# Side-chain substitutions in a nanobody against a nuclear transport factor 2 family protein

The target was a nuclear transport factor 2 family protein from the Terrabacteria group.

Target sequence: MNNNEELIYKLYTSFQNKDFKAIQSCYHEDATFTDHAFPNLKGKEPSAMWNMLFGNNDHVEITFDSVQADDYTGQARWIAKYPFSQTGRNVTNVIHASFEFKDGKIVKHEEDFDFNKWSRMAFGPIGFLIGWTPFFKKKIQKTADERLVKYIAKHSEYQN

Starting nanobody, numbered sequentially along the chain: EVQLVESGGGTVQPGGSLRLSCEVSGTTSKIAETGWDRQAPGKQRELVATIKRDGIINYADSVKGRFAISRDKDKNTVYLEMNNLKPEDTAVYYCDVEPKKRSFFDLFDSWGQGTQVTVSS

Here is the predicted structure of the unmutated complex.
Amino acid sequence: MNNNEELIYKLYTSFQNKDFKAIQSCYHEDATFTDHAFPNLKGKEPSAMWNMLFGNNDHVEITFDSVQADDYTGQARWIAKYPFSQTGRNVTNVIHASFEFKDGKIVKHEEDFDFNKWSRMAFGPIGFLIGWTPFFKKKIQKTADERLVKYIAKHSEYQN
Amino acid sequence: EVQLVESGGGTVQPGGSLRLSCEVSGTTSKIAETGWDRQAPGKQRELVATIKRDGIINYADSVKGRFAISRDKDKNTVYLEMNNLKPEDTAVYYCDVEPKKRSFFDLFDSWGQGTQVTVSS
């Protein structure tokens, strides 16, 4: 297993342990992150997002596999299982991650998952209807950004 | 579920004062923190003040010494007293809450429609 594969293992092991300093240490200072909810995170924002999402002791089960990397790029598959607090419905979200590396750190982190399937699991029948619409996705992105901005304002360790 | 109703906004001259109210109803025992945000036209939403259940208060630097947050537990109401108001305080003010627990990837908050504060001569 090469150093970049070890770095990906460190990231997901740190997710499982909620080790926020270890998560932050995986990212390059110039890192970017993109997924369906957070389309353009930079710098300290990716690690702040993970601290925000894993905080407050809510139950989430993390598993991961298919870790592969070379000197420049990497990939993995991870699964998050959790109850969605607004509806009480159980979510099993399968996420495909891709990475680029610089100086032994993650400099680009992209995640993809079936957004419509996630919406159906989280919201049930209504999620099936609205998950097809771009306005729902934009609503989630707006709410996620507002929450992250507020989170960073309260946590000086993620401020520049 | 928690519902939030903001009130007390209006138009004042520079140097004036306003008192905003946020009436909180529903399952209030699960709230860890209540606060005020604001959003001026064309700007990002910014934190103004928070009060935790244990009484710890935080203010944004831009409002320290001019604004005071307080809570009346009997009425389930959180107040923001705004003194020495400046034109840059012009914004829609929103009350929000932080629950004691969140599930993973819970990106949704309860908030009201906001209340407009305008500071102009």
């Amino acid at each position: 297993m090469n150093n970049n594969e070890e770095l990906i293992y460190k990231l997901y092991t740190s997710f499982q342990n909620k080790d926020f300093k270890a998560i932050q240490s995986c990212y390059h200072e110039d890192a970017t992150f993109t997924d369906h909810a957070f389309p353009n995170l930079k710098g300290k924002e990716p690690s702040a997002m993970w601290n925000m999402l894993f905080g407050n002791n809510d139950h989430v089960e993390i598993t991961f596999d298919s870790v592969q990397a070379d000197d420049y790029t990497g990939q993995a598959r991870w699964i998050a299982k959790y109850p969605f607090s607004q509806t009480g419905r159980n979510v099993t979200n399968v996420i495909h991650a891709s990475f680029e590396f610089k100086d032994g750190k993650i400099v680009k982190h992209e995640e993809d998952f079936d957004f419509n399937k996630w919406s159906r699991m989280a919201f049930g029948p209504i999620g099936f209807l609205i998950g097809w619409t771009p306005f729902f996705k934009k609503k989630i992105q707006k709410t996620a950004d507002e929450r992250l901005v507020k989170y960073i304002a309260k946590h000086s360790e993620y401020q520049n | 579920e928690v519902q939030l109703v903001e009130s007390g906004g209006g138009t004042v001259q520079p140097g004036g004062s306003l008192r905003l109210s946020c009436e909180v109803s529903g399952t209030t025992s699960k709230i860890a923190e209540t606060g005020w945000d604001r959003q001026a036209p064309g700007k990002q939403r910014e934190l103004v003040a928070t009060i935790k259940r244990d009484g710890i208060i935080n203010y944004a630097d831009s409002v320290k010494g001019r604004f005071a947050i307080s809570r009346d537990k009997d009425k389930n109401t959180v107040y923001l007293e705004m003194n020495n108001l400046k034109p840059e305080d012009t914004a829609v003010y929103y009350c929000d809450v932080e629950p004691k627990k969140r599930s993973f990837f819970d990106l949704f908050d309860s908030w009201g429609q906001g209340t407009q504060v305008t500071v102009s001569s």

All structures and binding changes were predicted computationally, not measured.

## CDR2 and the target's Lys154

The first variant put valine in place of the nanobody's Asn58, a CDR2 residue with no steady target contact. The predicted effect on binding was favorable. Valine packed against target Lys154, probably suiting that side chain's hydrocarbon stem. This design became the baseline, the one built upon until another surpassed it.

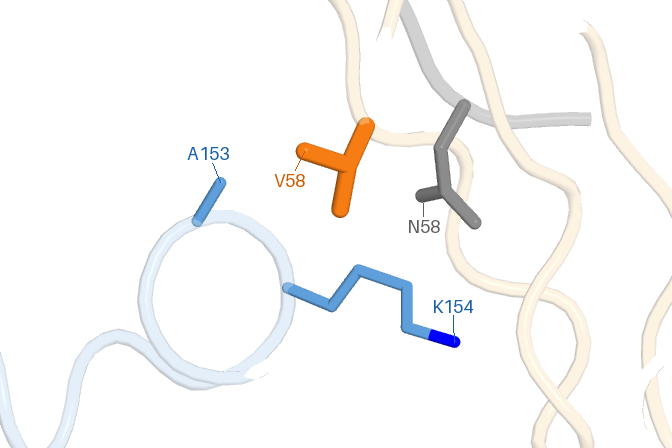
Valine (orange) in place of Asn58 (gray), with target Ala153 and Lys154 (blue). In every panel, a dashed line is a polar contact in that particular model; only those that persist from model to model count as bonds in the text.

## CDR3 position 108 and the charged contacts

Next came glutamine in place of Thr50, which touched target Lys154, and histidine in place of Phe108, which lay against target Phe84, Gln86, Phe123, Ile140 and Thr143. The pair seemed to hurt predicted binding. Glutamine still touched Lys154, but histidine kept only Gln86, suggesting a cost from lost hydrophobic packing, although neither substitution was isolated.

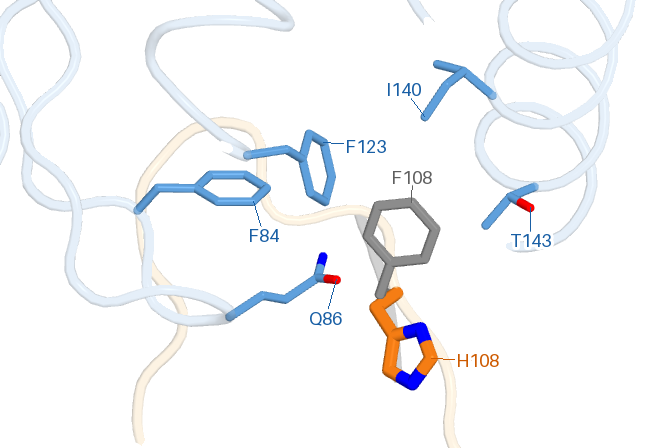
Histidine in place of Phe108, with target Phe84, Gln86, Phe123 and Ile140.

With aspartate alone in place of that same Phe108, the nanobody was a weaker predicted binder than the baseline. Aspartate also reached only target Gln86; a short, charged side chain presumably suited this largely nonpolar patch poorly.

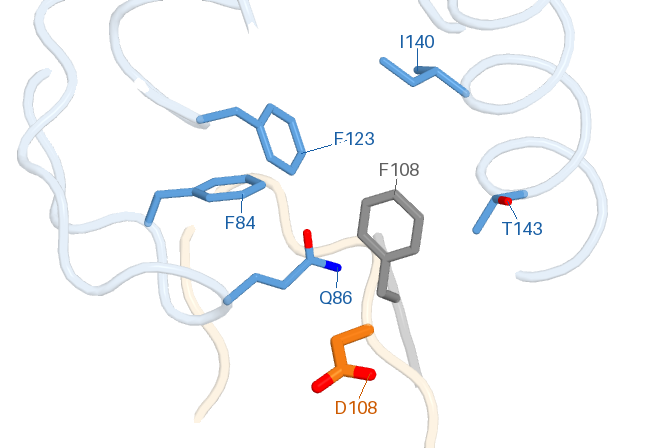
Aspartate in place of Phe108, with target Phe84, Gln86, Phe123 and Ile140.

Leucine went in place of Lys101, which grazed target Asn56 and Asp58. The complex was predicted to form about as readily, and the baseline stood. Leucine rested against Asp58, a contact that apparently added little.

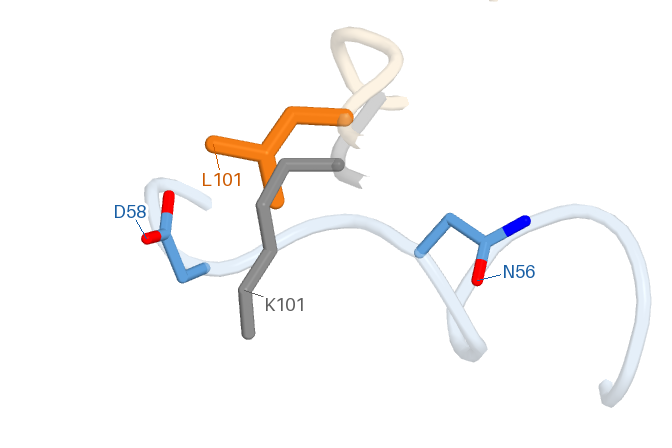
Leucine in place of Lys101, with target Asn56 and Asp58.

Alanine was tried in place of Asp96, which formed a salt bridge with target Lys150. The computed effect was favorable, and Ala96 joined Val58 in the baseline. Alanine only brushed Lys150 and no new contacts appeared, so the contacts did not explain the gain.

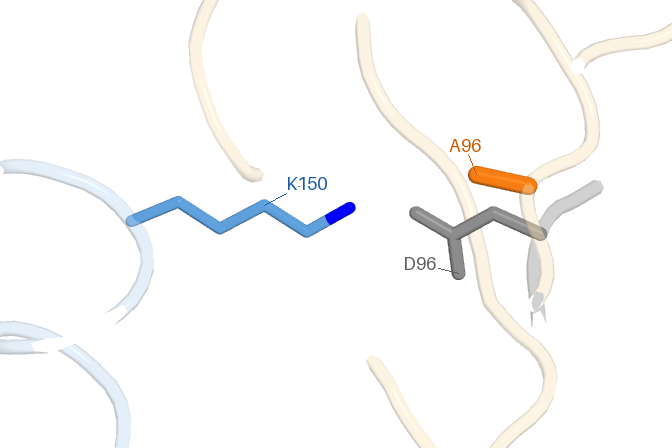
Alanine in place of Asp96, with target Lys150.

Tyrosine in place of Phe108, which now touched target Gln86, Phe123 and Thr143, seemed to do little to predicted binding and was not kept. Tyrosine retained Gln86 and Thr143, suggesting that a similar ring could serve even with an added hydroxyl.

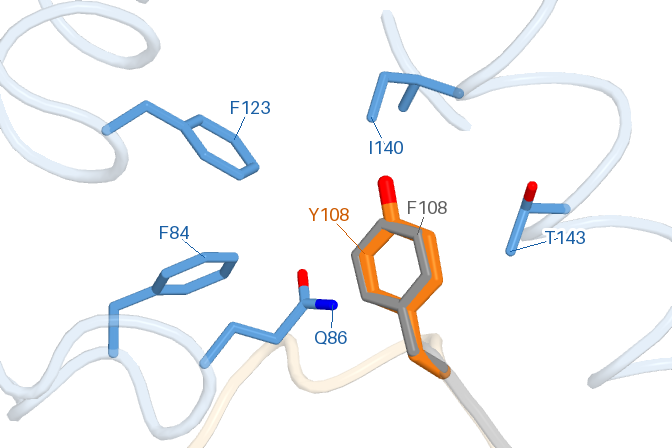
Tyrosine in place of Phe108, with target Gln86, Phe123 and Thr143.

Another variant had leucine in place of Glu98, a salt-bridge partner of target Arg147. It was a far weaker predicted binder than the baseline. Leucine scarcely reached target Lys154, and probably left this basic stretch of helix short of a countercharge.

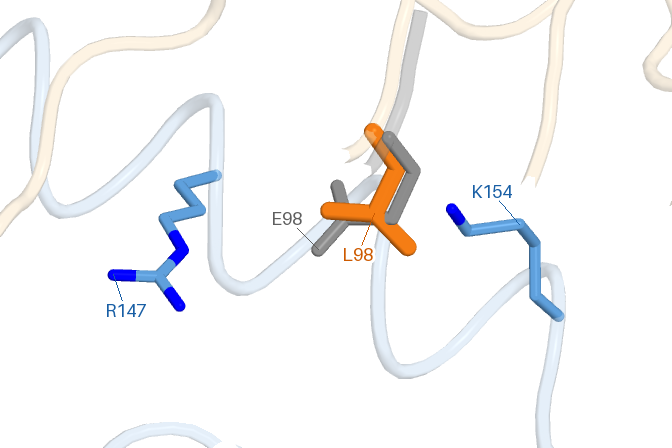
Leucine in place of Glu98, with target Arg147 and Lys154.

## The middle of CDR3

Arginine in place of Lys101, now salt-bridged to target Asp58, was combined with tyrosine in place of Asp106, which hydrogen-bonded to target Ser85 and, through its backbone, Arg147. The modelled complex formed less readily. Arginine preserved the salt bridge, whereas tyrosine lay against Arg147 without either hydrogen bond. That loss was a plausible cause, though the two substitutions were not separated.

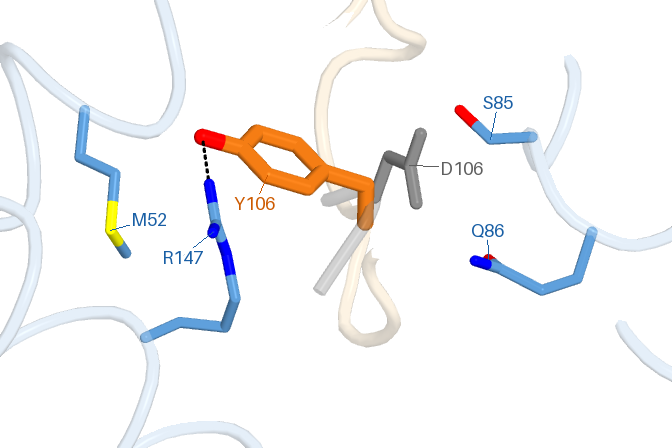
Tyrosine in place of Asp106, with target Ser85, Gln86 and Arg147.

Threonine went in place of Phe104, which sat among target Leu53, Phe54, Val60 and Tyr82. The predicted effect was unfavorable. Threonine still touched Phe54 and Tyr82 and hydrogen-bonded to target Asn57 and the Leu53 backbone, but these bonds apparently could not replace a ring filling a hydrophobic pocket.

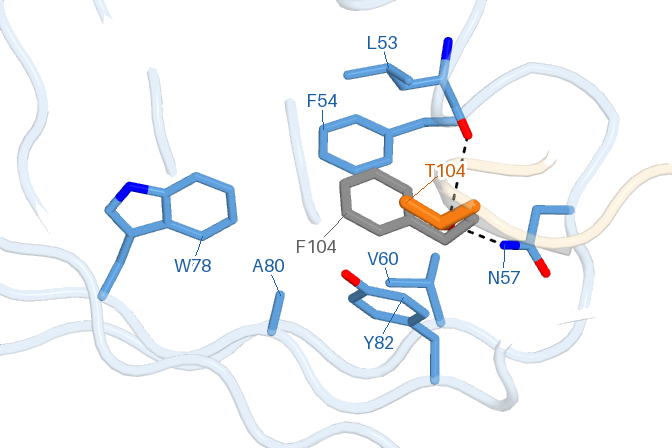
Threonine in place of Phe104, with target Leu53, Phe54, Asn57 and Tyr82.

Methionine was put in place of Phe105, which contacted target Ala37, Leu53, Tyr82 and Trp118. The change seemed to leave predicted binding about the same, and phenylalanine stayed. Methionine kept Leu53 and Tyr82, so a flexible nonpolar chain was perhaps an adequate stand-in.

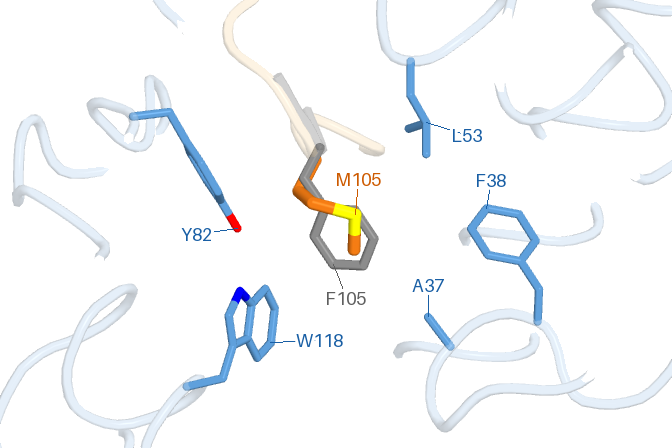
Methionine in place of Phe105, with target Ala37, Leu53, Tyr82 and Trp118.

Both rings touching target Leu53 and Tyr82 were then exchanged, with arginine in place of Phe104 and tyrosine in place of Phe105. This binder was predicted to be far weaker than the baseline. Its pose shifted: arginine formed salt bridges with target Asp35 and Glu111, and tyrosine hydrogen-bonded to Asp35, while nanobody Glu98 lost its bridge to target Arg147. The new polar pairs probably could not repay the cost of burying charge and disturbing the interface.

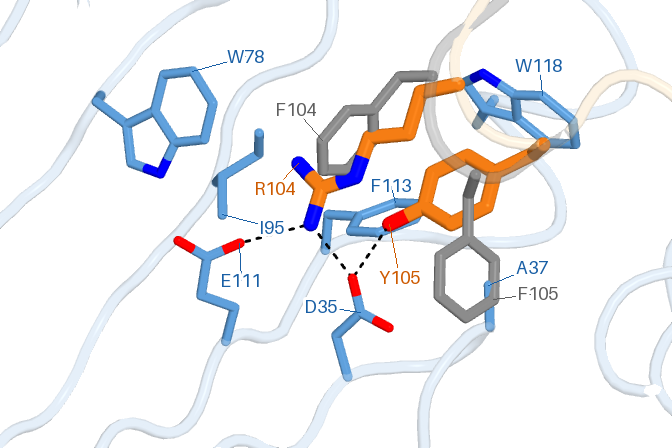
Arginine and tyrosine in place of Phe104 and Phe105, with the old binder laid onto the new pose, beside target Asp35, Glu111 and Trp118.

## CDR2 together with CDR3

Arginine in place of Lys52, which skimmed target Lys154, came with glutamate in place of Arg102, which made backbone hydrogen bonds to target Asn56 and Asn57 and lay against the like-charged Arg147. The complex was predicted to form far less readily. The nanobody could not be placed reliably on the target, leaving no contacts to explain why.

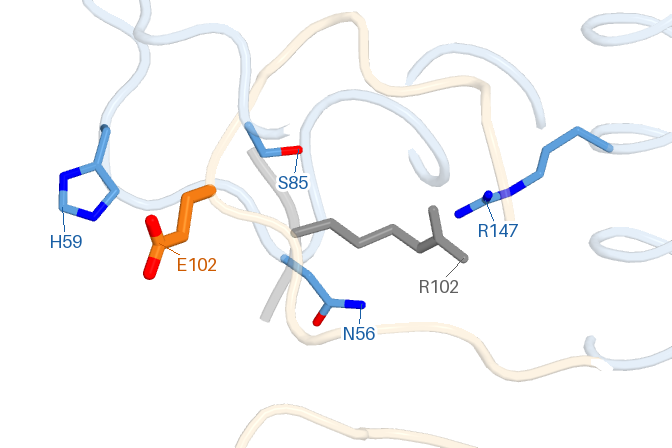
Glutamate in place of Arg102, with target Asn56, His59, Ser85 and Arg147.

Tyrosine in place of Val58, then lightly touching target Ala153 and Lys154, accompanied leucine in place of Asp106, the partner of target Ser85. The computed effect was strongly unfavorable. Tyrosine packed against Ala153 and Lys154, and leucine against target Arg147. Losing the aspartate's hydrogen bonds may again have mattered, though the bulkier tyrosine could have contributed.

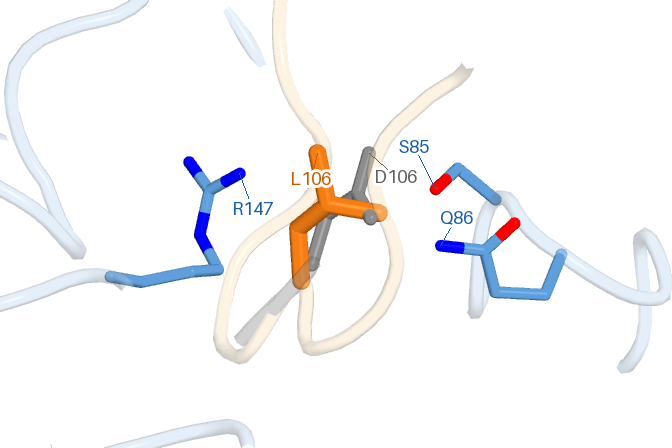
Leucine in place of Asp106, with target Ser85, Gln86 and Arg147.

## The aromatic contacts and their polar surroundings

Tryptophan went in place of both Phe105, which touched target Ala37, Leu53, Tyr82 and Trp118, and Phe108, which touched target Gln86, Phe123 and Thr143. The change seemed to help predicted binding greatly, and both entered the baseline. Trp105 kept the old contacts and added target Ile140 and a backbone-to-backbone hydrogen bond with Leu53. Trp108 traded Phe123 for target Phe84 and Ile140. The larger rings likely covered the nonpolar surface more fully, but neither could be credited alone.

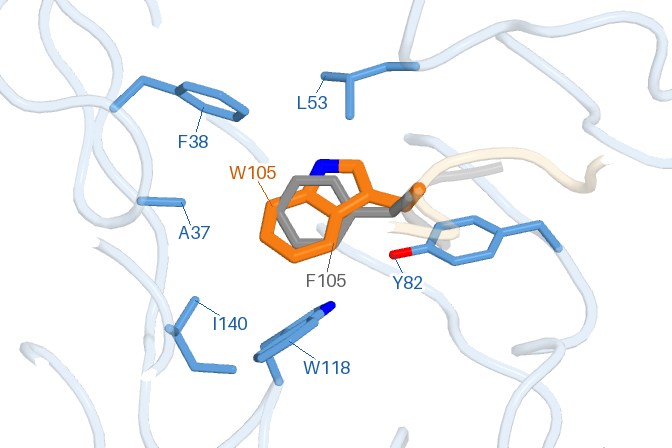
Tryptophan in place of Phe105, with target Leu53, Tyr82, Trp118 and Ile140.

With lysine in place of Thr50, a CDR2 residue just reaching target Lys154, the nanobody was a far weaker predicted binder than this baseline. The two lysines lay against each other, so charge repulsion was the likely reason.

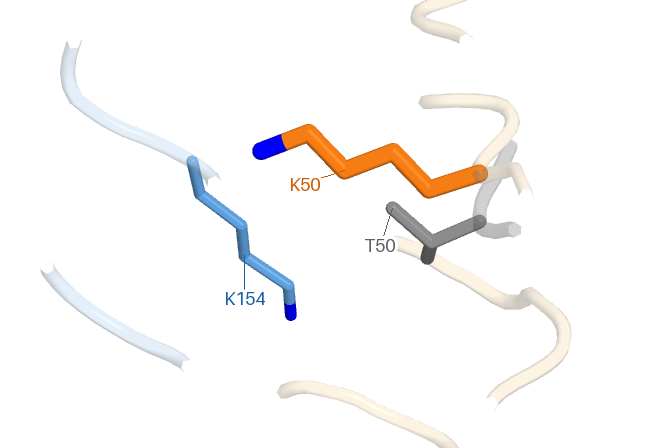
Lysine in place of Thr50, with target Lys154.

Tryptophan was next put in place of Phe104, which contacted target Leu53, Phe54, Val60, Ala80 and Tyr82. The modelled complex formed far less readily. Tryptophan reached target Trp50 and Trp78, but the nanobody lost Glu98's bridge to target Arg147 and its backbone hydrogen bonds to target Asn56. The larger ring may have fitted only by displacing the loop.

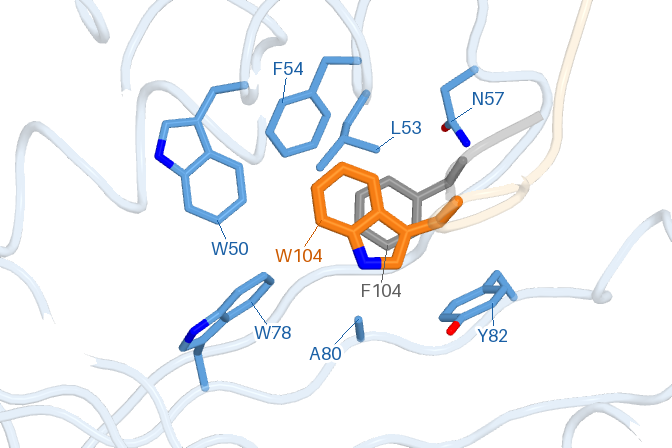
Tryptophan in place of Phe104, with target Trp50, Phe54, Trp78 and Tyr82.

Threonine in place of Phe104 was revisited in that pocket, now alongside the two tryptophans. The predicted effect was strongly unfavorable. Threonine touched target Phe54 and Tyr82 and hydrogen-bonded to Asn57, while nanobody Trp105 lost its backbone bond to target Leu53. An underfilled pocket again seemed the likely cause.

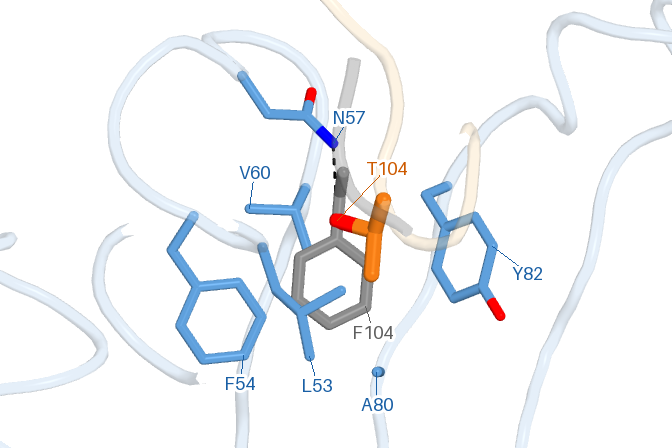
Threonine in place of Phe104, with target Phe54, Asn57, Val60 and Tyr82.

Alanine went in place of Asp106, which touched and hydrogen-bonded to target Ser85. The change seemed to hurt predicted binding badly. Alanine only grazed target Ser85 and Gln86, and nanobody Lys100, Arg102 and Trp105 lost backbone hydrogen bonds. This single substitution suggested that aspartate helped position the loop, consistent with both paired variants that had removed it.

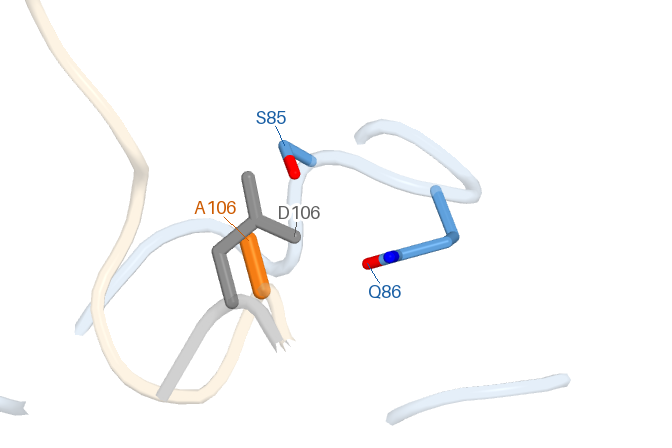
Alanine in place of Asp106, with target Ser85 and Gln86.

## The whole interface

The best design carried Val58, Ala96, Trp105 and Trp108. Its interface was modelled with confidence, and it was predicted to bind far better than the starting nanobody.

Final sequence: EVQLVESGGGTVQPGGSLRLSCEVSGTTSKIAETGWDRQAPGKQRELVATIKRDGIIVYADSVKGRFAISRDKDKNTVYLEMNNLKPEDTAVYYCAVEPKKRSFWDLWDSWGQGTQVTVSS

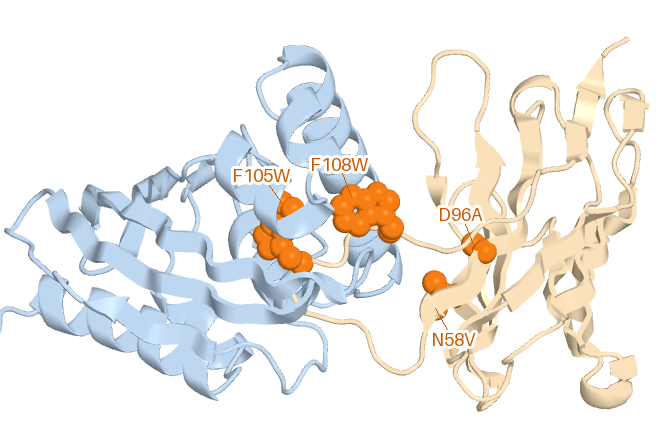
The final complex, with the target pale blue, the nanobody pale orange and the substituted side chains as orange spheres.

The predictions favored a CDR3 that laid aromatic rings on the target's hydrophobic surface, each sized to its site. Nanobody position 104 preferred phenylalanine to both threonine and tryptophan. Positions 105 and 108 did best as a tryptophan pair, with methionine at 105 or tyrosine at 108 roughly matching phenylalanine. Between them, position 106 favored aspartate, hydrogen-bonded to target Ser85.

Along the target helix bearing Arg147, Lys150 and Lys154, the predictions favored glutamate at nanobody position 98 and valine at 58, while alanine at 96 showed that not every salt bridge was worth keeping. They argued against putting lysine at 50 or aspartate at 108, resizing Phe104, or removing the carboxylate at 98 or 106.